# Changing an antibody against a Paenibacillus phage tail assembly protein

The target, a phage tail assembly protein from Paenibacillus: MTEKKTTTPAEAENEGKHVLKFSKPFKFEDQEPITELVFDWDKVNGRKLIALSERLALNDMDSPIKAVNMKFQAAVCAEAAGVPFQLIEELPGGVFGRATAMAQSFLLGLE

The starting antibody Fv, with heavy and light chains each numbered sequentially: VH: QVQLLQSGAELVRPGASVTLSCKASGYTFTSYSIHWVKQTPVRGLDWIGAFYISKGEQASNQKVKGRAILTADKSSSTAYMELRSLTSEDSAVYYCTRSSFDAGAAVWGTGTTVTVSS VL: DVLMTQTPLSLPVSLGGQASISCRSSQSVADSSGTSYLEWYLQKPGQSPKLLIYKVSNRSSGVPDRFSGSGSGTDFTLKISRVETEDLGVYYCFQSTRLPFTFGGGTKLEIK

The two are predicted to dock like this:
């Protein structure tokens, strides 16, 4: 009789989270360098998505198709990672591309 | 190093106009908005307006609508505020700030004193 | 317009003591998700304002942990533990949730 595999509590708690590791530390302004972003998508519900869209409109960043708008995706990344929006904008292009791709997957429900 | 370098003090007559400049350096100019803040001893700090450089649009406090014209020159990384039809109530120190989407205004200019004297 | 009312107008404290500054808004400064873009600035004599706190409780880079912000909706507080001479000046709250953006009237922190 084979032993049944069970999910550990830590693994179950991480199902809503994604980690983006950097190959080099990234320094934003005078903040301590960071080596990763941890996206907690559970922080970003429908009400938060609507509020981020409203703040983008206030700040000159409107788009009719939010799921593919890179600025909206960056705002979702910033909210999920608990970092300033401009930190996401200043990421190296490849890192920014990976971050916004993760947000797009979340927004489209692909997880 | 991120810096906002403001133009020097202005002495102007009532009814005239003045243009204040704010030269940015050390960051991607189009990624942030430039806000203008008025300071007087009596009223403290008052938000005048913002210029959203990428879109090329301003938002202004209604109290100064039509008199405050906010612009920017991307090639020189310089924001401008023109104040028209000055009165003695416009005598103040004017700051430009680099404001962020969600993390406040961490960088401020040194301020420009405008004195309106008859 | 969102009116921001700070109390007290003047706050004498002892060095090493605590200070508490209140900021109340005439209407909620929370957006539809409950996020308040509420900030605190310190202006020392002869200097430009300096950002201390953004989004109610987040310390800006380089701000000591003796500064803390709290509150929600219409009622916000800045607390300063172990006040030092470098903390003296005028404190302003500011909201950037709703146009026009508005400052509080200021609170002068001074030594007894």
């Amino acid at each position: 009789m084979t032993e049944k595999k069970t999910t550990t509590p830590a693994e179950a708690e991480n199902e809503g989270k994604h980690v983006l590791k950097f190959s080099k530390p990234f320094k934003f302004e005078d903040q301590e360098p960071i080596t990763e972003l941890v996206f907690d998508w559970d922080k970003v519900n429908g009400r938060k998505l609507i509020a981020l869209s409203e703040r983008l409109a206030l700040n000159d960043m409107d788009s009719p198709i939010k799921a593919v708008n890179m600025k909206f995706q960056a705002a979702v990344c910033a909210e999920a990672a608990g970092v300033p929006f401009q930190l996401i904008e200043e990421l190296p292009g490849g890192v920014f591309g990976r971050a916004t791709a993760m947000a797009q997957s979340f927004l489209l429900g692909l997880e | 190093q991120v810096q906002l370098l403001q133009s020097g003090a202005e002495l102007v007559r009532p009814g005239a106009s003045v243009t204040l400049s704010c030269k940015a350096s050390g960051y991607t100019f189009t990624s942030y908005s430039i806000h203008w803040v008025k300071q007087t001893p009596v009223r403290g700090l008052d938000w005048i307006g913002a210029f959203y450089i990428s879109k090329g649009e301003q938002a202004s406090n209604q109290k100064v609508k039509g008199r405050a014209i906010l612009t920017a020159d991307k090639s020189s990384s310089t924001a401008y505020m023109e104040l028209r039809s000055l009165t003695s109530e416009d005598s103040a120190v004017y700051y430009c700030t680099r404001s962020s989407f969600d993390a406040g205004a961490a960088v401020w200019g040194t301020g420009t004193t405008v004195t309106v004297s008859s | 317009d969102v009116l921001m009312t700070q109390t007290p107008l003047s706050l004498p404290v002892s060095l090493g003591g605590q200070a508490s500054i209140s900021c109340r808004s005439s209407q909620s400064v929370a957006d539809s998700s409950g996020t308040s873009y509420l900030e605190w600035y310190l202006q020392k004599p002869g200097q430009s304002p300096k950002l201390l706190i953004y989004k109610v409780s987040n310390r800006s880079s380089g701000v000591p942990d003796r500064f803390s912000g709290s509150g929600s909706g219409t009622d916000f507080t800045l607390k300063i533990s172990r006040v030092e001479t470098e903390d003296l000046g005028v404190y302003y709250c500011f909201q950037s949730t709703r146009l026009p953006f508005t400052f509080g009237g200021g609170t002068k922190l001074e030594i007894k």

All structures and outcomes here are computed, with each change judged from a predicted interface rather than measured.

## The light-chain edge and the heavy loops

Light Ser32 hydrogen-bonds to target Glu54. What happens with Ser32Met?

Prediction: The change is tolerated, but the baseline stays. Methionine rests against target Arg47 and Ile50, perhaps making up for the lost bond.

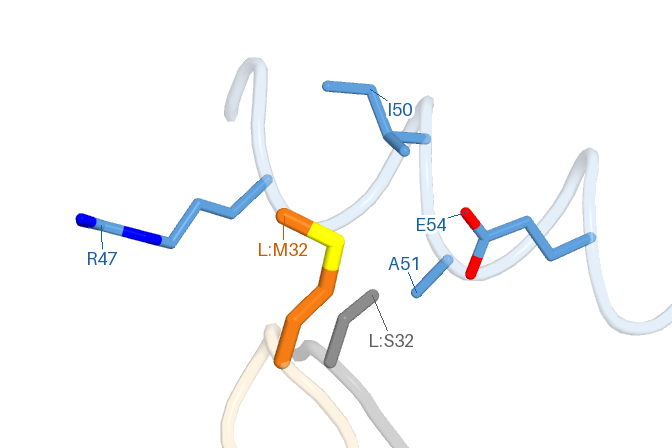
Light Ser32Met near target Arg47, Ile50 and Glu54, with the old side chain gray, the new one orange and the target blue. In every panel, a dashed line is a polar contact in that particular model; a bond that most other predictions lack is treated as absent in the text.

What about light Ser32Gly, removing that same serine, together with heavy Ser31Pro and Ser100Gly, where neither serine has a steady contact?

Prediction: Predicted affinity decreases. Gly32 only grazes target Arg47, and heavy Asp102 stops packing against target Pro84 and Phe85. Any of the three changes could be responsible.

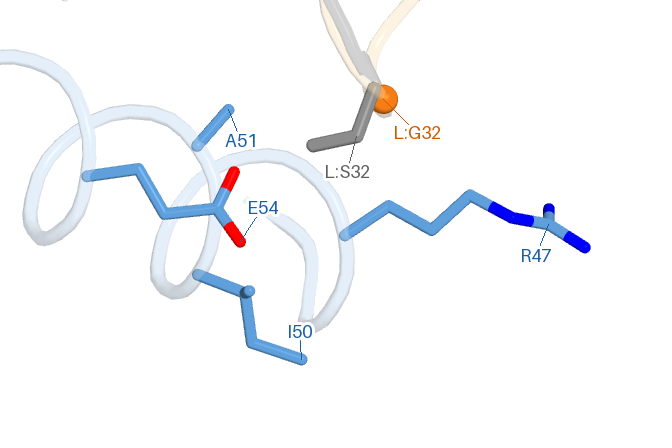
Light Ser32Gly near target Arg47, Ile50 and Glu54.

Heavy Tyr52 lies against target Asn59 and Asp60, heavy Phe101 nestles among target Arg55, Leu56, Asn59, Ala75 and Phe85, and heavy Ala103 brushes target Pro84. How do Tyr52Asn, Phe101Leu and Ala103Pro fare?

Prediction: The set is predicted to be severely damaging. Asn52 gains hydrogen bonds, but Leu101 loses Ala75 and the backbone bond to Arg55, and heavy Asp102 lets go of Phe85. The heavy CDR3 loop may be poorly seated.

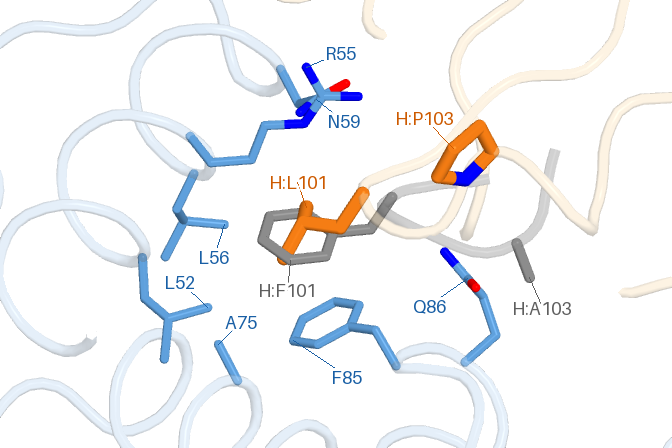
Heavy Phe101Leu and Ala103Pro near target Arg55, Leu56, Ala75 and Phe85.

Heavy Ser54 skims target Asp60, light Ser33 hydrogen-bonds to target Lys48, and light Phe101 touches target Leu58. What follows from heavy Ser54Tyr with light Ser33Asp and Phe101Lys?

Prediction: These are predicted to destabilize the complex. Asp33 forms a salt bridge with Lys48, but Lys101 puts a positive charge near target Arg55, and repulsion may outweigh the gain.

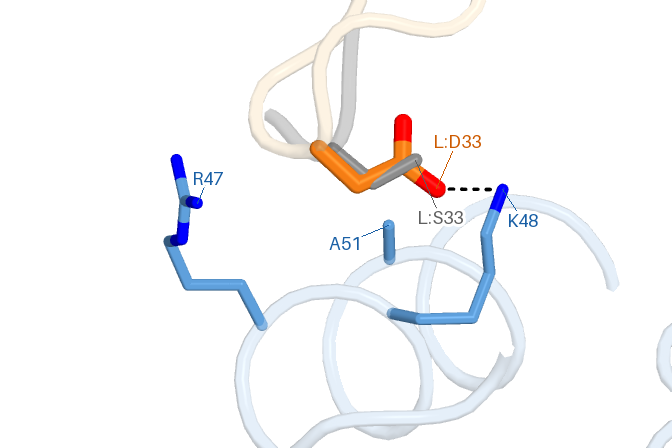
Light Ser33Asp near target Arg47, Lys48 and Ala51.

## Around target Asp60 and Arg55

Heavy Ile53 has no steady contact with the target. Does Ile53Lys matter?

Prediction: Predicted affinity increases, and this becomes the baseline. Lys53 hydrogen-bonds through its backbone to target Asp60, and its positive charge probably suits that acidic neighbor.

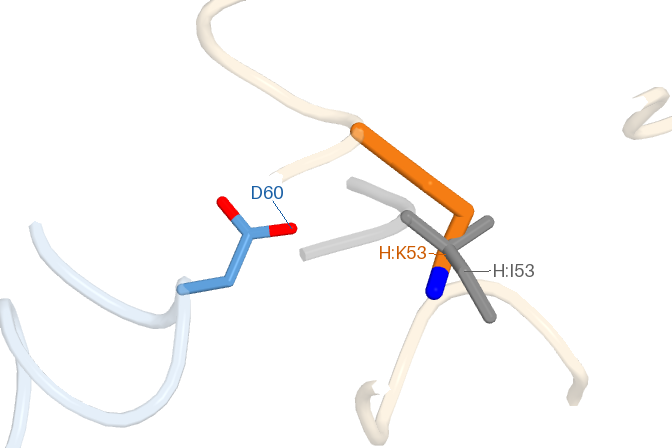
Heavy Ile53Lys near target Asp60, with the old binder laid onto the new pose.

Heavy Phe51 grazes target Asp60, light Ser33 touches target Arg47 and Lys48, and light Tyr37 leans on target Arg55. What do heavy Phe51Leu, light Ser33Glu and light Tyr37Met do?

Prediction: The expected damage is large. The antibody cannot be placed reliably on the target, so no contacts are available to explain it.

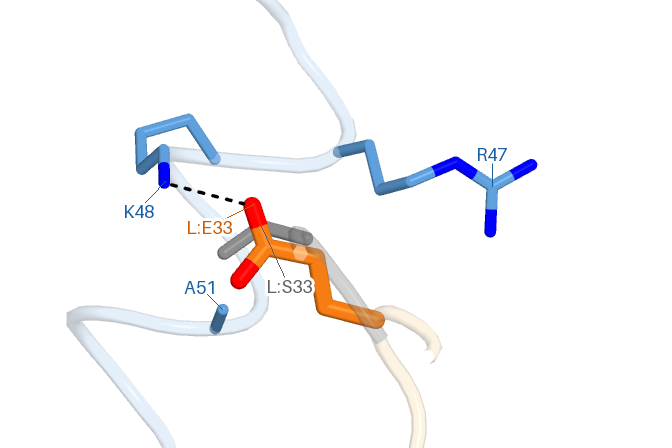
Light Ser33Glu near target Arg47, Lys48 and Ala51.

Heavy Ser33 and Ser100 both brush target Asn59, while light Leu99 packs against target Leu58. How does a candidate with heavy Ser33Leu, heavy Ser100Tyr and light Leu99Arg compare?

Prediction: It is predicted to be damaging. Leu33 packs against Asn59 and Asp60, and Tyr100 reaches target Phe28, Glu29 and Gln86, but heavy Tyr32 loses target Met61. The added bulk may displace neighbors.

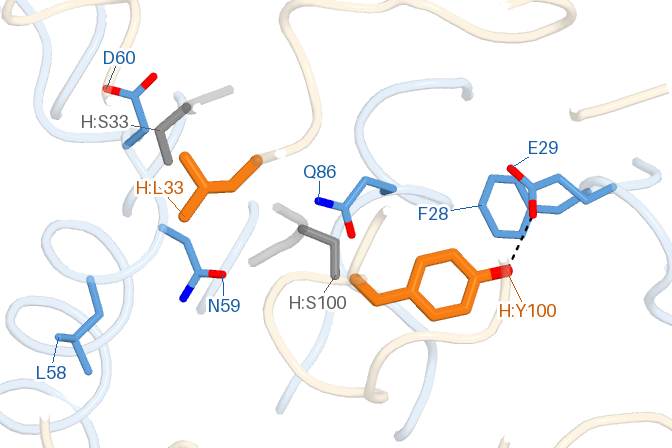
Heavy Ser100Tyr and Ser33Leu near target Phe28, Glu29, Asn59, Asp60 and Gln86.

Heavy Ser100 skims target Arg55 and Asn59, heavy Phe101 sits among target Leu52, Arg55, Leu56, Ala75 and Phe85, and light Arg98 has no steady partner. What of heavy Ser100Gly and Phe101Leu with light Arg98Lys?

Prediction: Predicted affinity holds level, and the baseline stays. Leu101 keeps the backbone bond to Arg55 and all the packing except Leu52, while heavy Lys53 gains a salt bridge to target Asp60. Leucine can apparently serve here, which casts suspicion on its earlier companions, heavy Tyr52Asn and Ala103Pro.

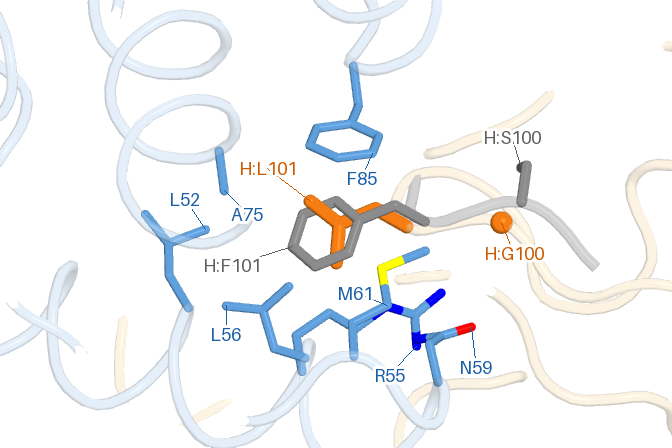
Heavy Phe101Leu and Ser100Gly near target Leu52, Arg55, Leu56 and Phe85.

Heavy Ser33 lightly touches target Asn59, and heavy Tyr52 now packs against target Leu58 and Asp60, hydrogen-bonding to the Leu58 backbone. What if both lose their hydroxyls, through Ser33Ala and Tyr52Phe?

Prediction: The pair is predicted to be advantageous and joins the baseline. Phe52 keeps the Leu58 packing, heavy Lys53 forms a salt bridge with Asp60, and heavy Ser31 bonds to target Lys71. Trimming may let the loops settle closer, though neither change is tested alone.

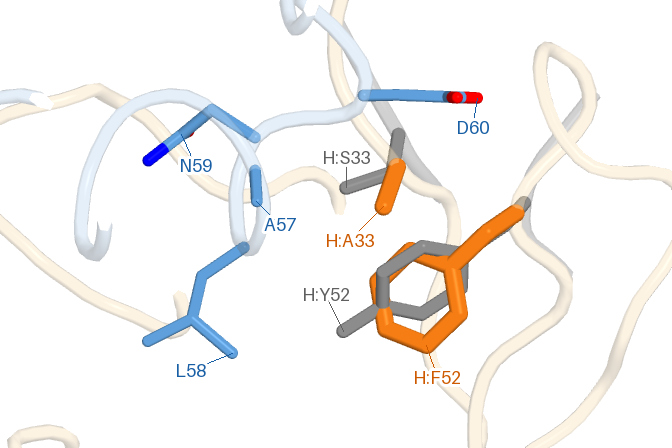
Heavy Tyr52Phe and Ser33Ala near target Leu58, Asn59 and Asp60.

Heavy Tyr32 bonds to target Asn59 and Glu89, heavy Phe101 occupies its hydrophobic patch, and light Ser96 bonds to target Arg55. What comes of heavy Tyr32Phe and Phe101Ala with light Ser96Arg?

Prediction: Predicted affinity decreases sharply. Phe32 and Ala101 make only glancing contacts, and Arg96 brings its positive charge near Arg55. Lost bonds, lost packing and repulsion could all contribute.

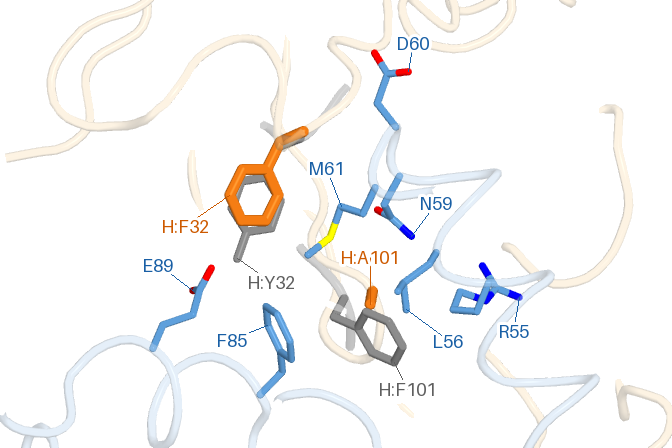
Heavy Phe101Ala and Tyr32Phe near target Arg55, Asn59, Phe85 and Glu89.

## The light-chain rim and heavy CDR3

Light Asn58 makes no steady contact. How does Asn58Trp fare?

Prediction: It is tolerated, without replacing the baseline. Tryptophan lies against target Val83 and Pro84, but heavy Ser100 and Phe101 lose backbone bonds to target Asn59, possibly canceling the gain.

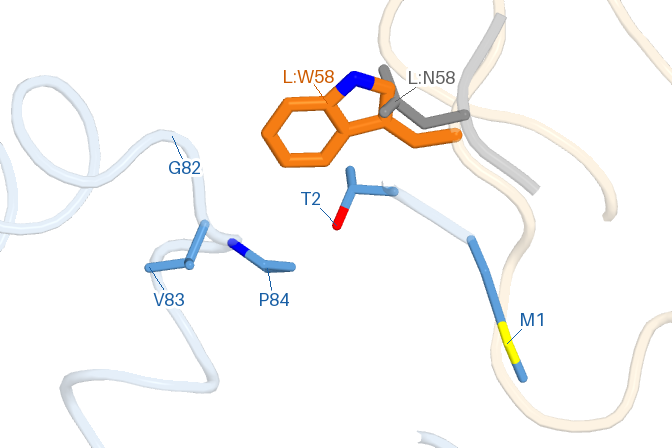
Light Asn58Trp near target Gly82, Val83 and Pro84.

Heavy Ala103 just brushes target Arg55. What does Ala103Pro do alone?

Prediction: It is predicted to destabilize the complex. The contacts are essentially unchanged and offer no explanation, though proline may constrain the loop's backbone unfavorably.

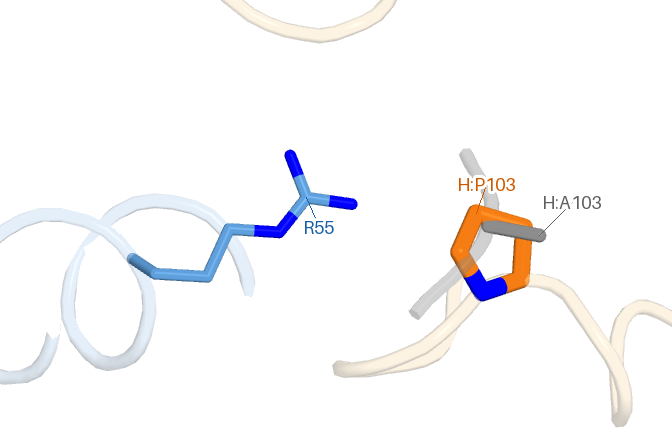
Heavy Ala103Pro near target Arg55.

Light Ser33 touches target Arg47 and bonds to Lys48, while light Asn58 has no steady partner. What about Ser33Thr with Asn58Trp?

Prediction: Expected affinity barely moves, and the baseline stands. Threonine retains a hydroxyl and the serine's contacts, and Trp58 again covers target Val83 and Pro84.

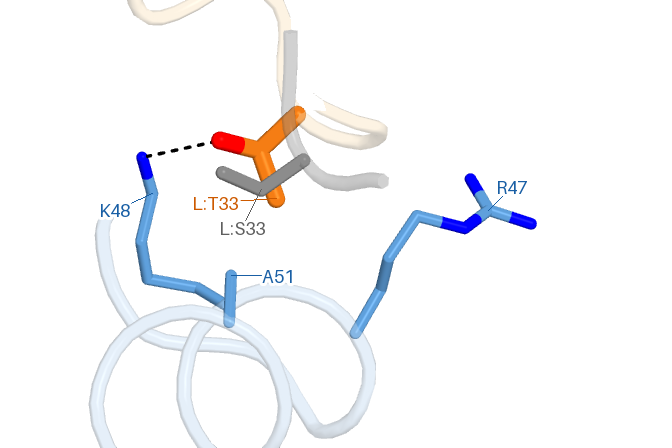
Light Ser33Thr near target Arg47, Lys48 and Ala51.

Heavy Ala105 has no steady target contact. What happens when Ala105Val accompanies light Ser33Thr and Asn58Trp?

Prediction: The trio is predicted to stabilize the complex, and all three enter the baseline. Comparison with the previous candidate points to Val105, at least in this company. It makes no steady target contact either, so it may act by supporting the loop's shape.

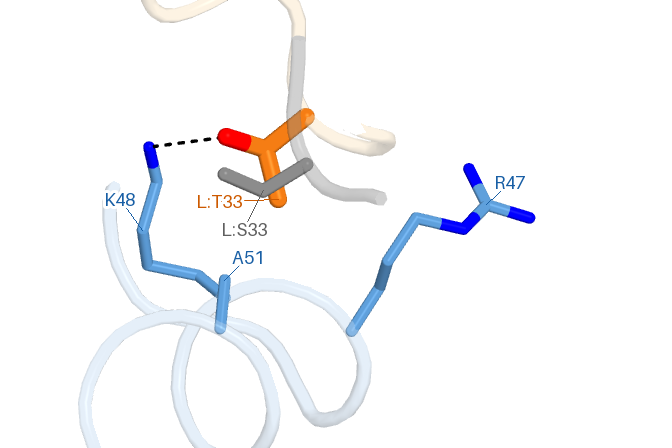
Light Ser33Thr, one of this candidate's changes, near target Arg47, Lys48 and Ala51.

## Beside target Arg55 and Asn59

Heavy Phe51 skims target Asp60, and light Ser96 bonds to target Arg55 through backbone and side chain. How do heavy Phe51Asn and light Ser96Gln compare?

Prediction: Together they are predicted to be damaging. Gln96 keeps both bonds, but heavy Phe101 loses its own to Arg55, and light Leu99 leaves target Leu58. Either change might shift the neighboring loops.

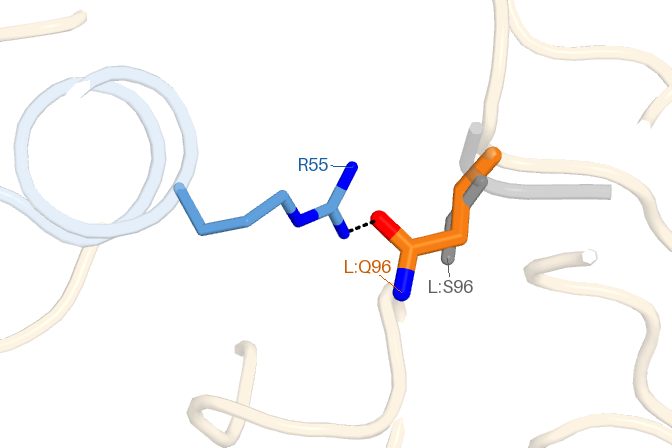
Light Ser96Gln near target Arg55.

Heavy Ser100 and Gly104 both graze target Arg55. What is the effect of Ser100Glu with Gly104Ala?

Prediction: Predicted affinity decreases. Glu100 forms no salt bridge with Arg55, and heavy Tyr32 loses its packing against target Asn59. Larger side chains may fit this loop poorly.

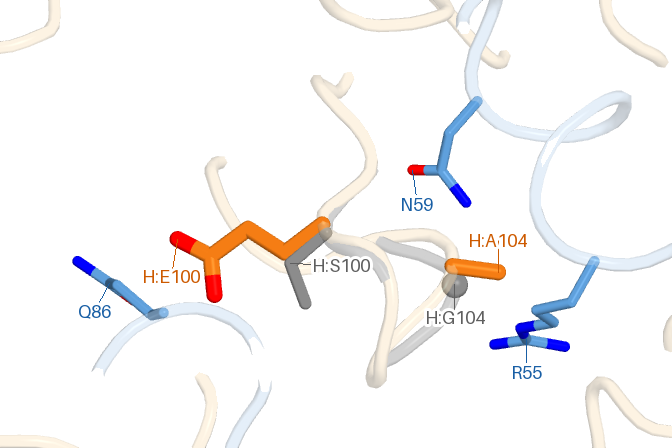
Heavy Ser100Glu and Gly104Ala near target Arg55, Asn59 and Gln86.

## What this target wants

The best design carries heavy Ser33Ala, Tyr52Phe, Ile53Lys and Ala105Val, plus light Ser33Thr and Asn58Trp. Its interface is confidently modelled, and its predicted affinity is far above the start.

Its sequence: VH: QVQLLQSGAELVRPGASVTLSCKASGYTFTSYAIHWVKQTPVRGLDWIGAFFKSKGEQASNQKVKGRAILTADKSSSTAYMELRSLTSEDSAVYYCTRSSFDAGVAVWGTGTTVTVSS VL: DVLMTQTPLSLPVSLGGQASISCRSSQSVADSTGTSYLEWYLQKPGQSPKLLIYKVSWRSSGVPDRFSGSGSGTDFTLKISRVETEDLGVYYCFQSTRLPFTFGGGTKLEIK

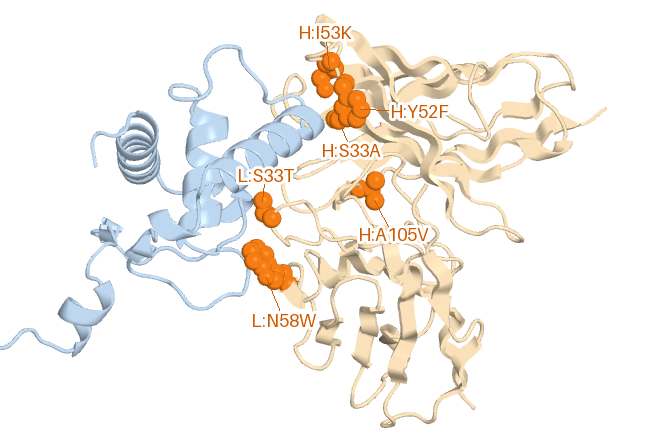
The final complex, with the target pale blue, the binder pale orange and side chains that differ from the start as orange spheres.

The predictions favor a sizable hydrophobic side chain at heavy 101, against target Leu56, Ala75 and Phe85. Target Arg55 is held by light Tyr37 and Ser96, and target Leu58 by nonpolar heavy Phe52 and light Leu99. Around target Asn59 and Asp60, they favor heavy Tyr32, a small residue at heavy 33 and lysine at heavy 53. A small hydroxyl residue at light 33 suits target Lys48, while valine at heavy 105 seems to help indirectly.

The clearest thing to avoid is proline at heavy 103. On evidence from combined changes only, the predictions also disfavor positive charges near target Arg55, larger residues at heavy 100, acidic residues at light 33, and replacing heavy Phe51.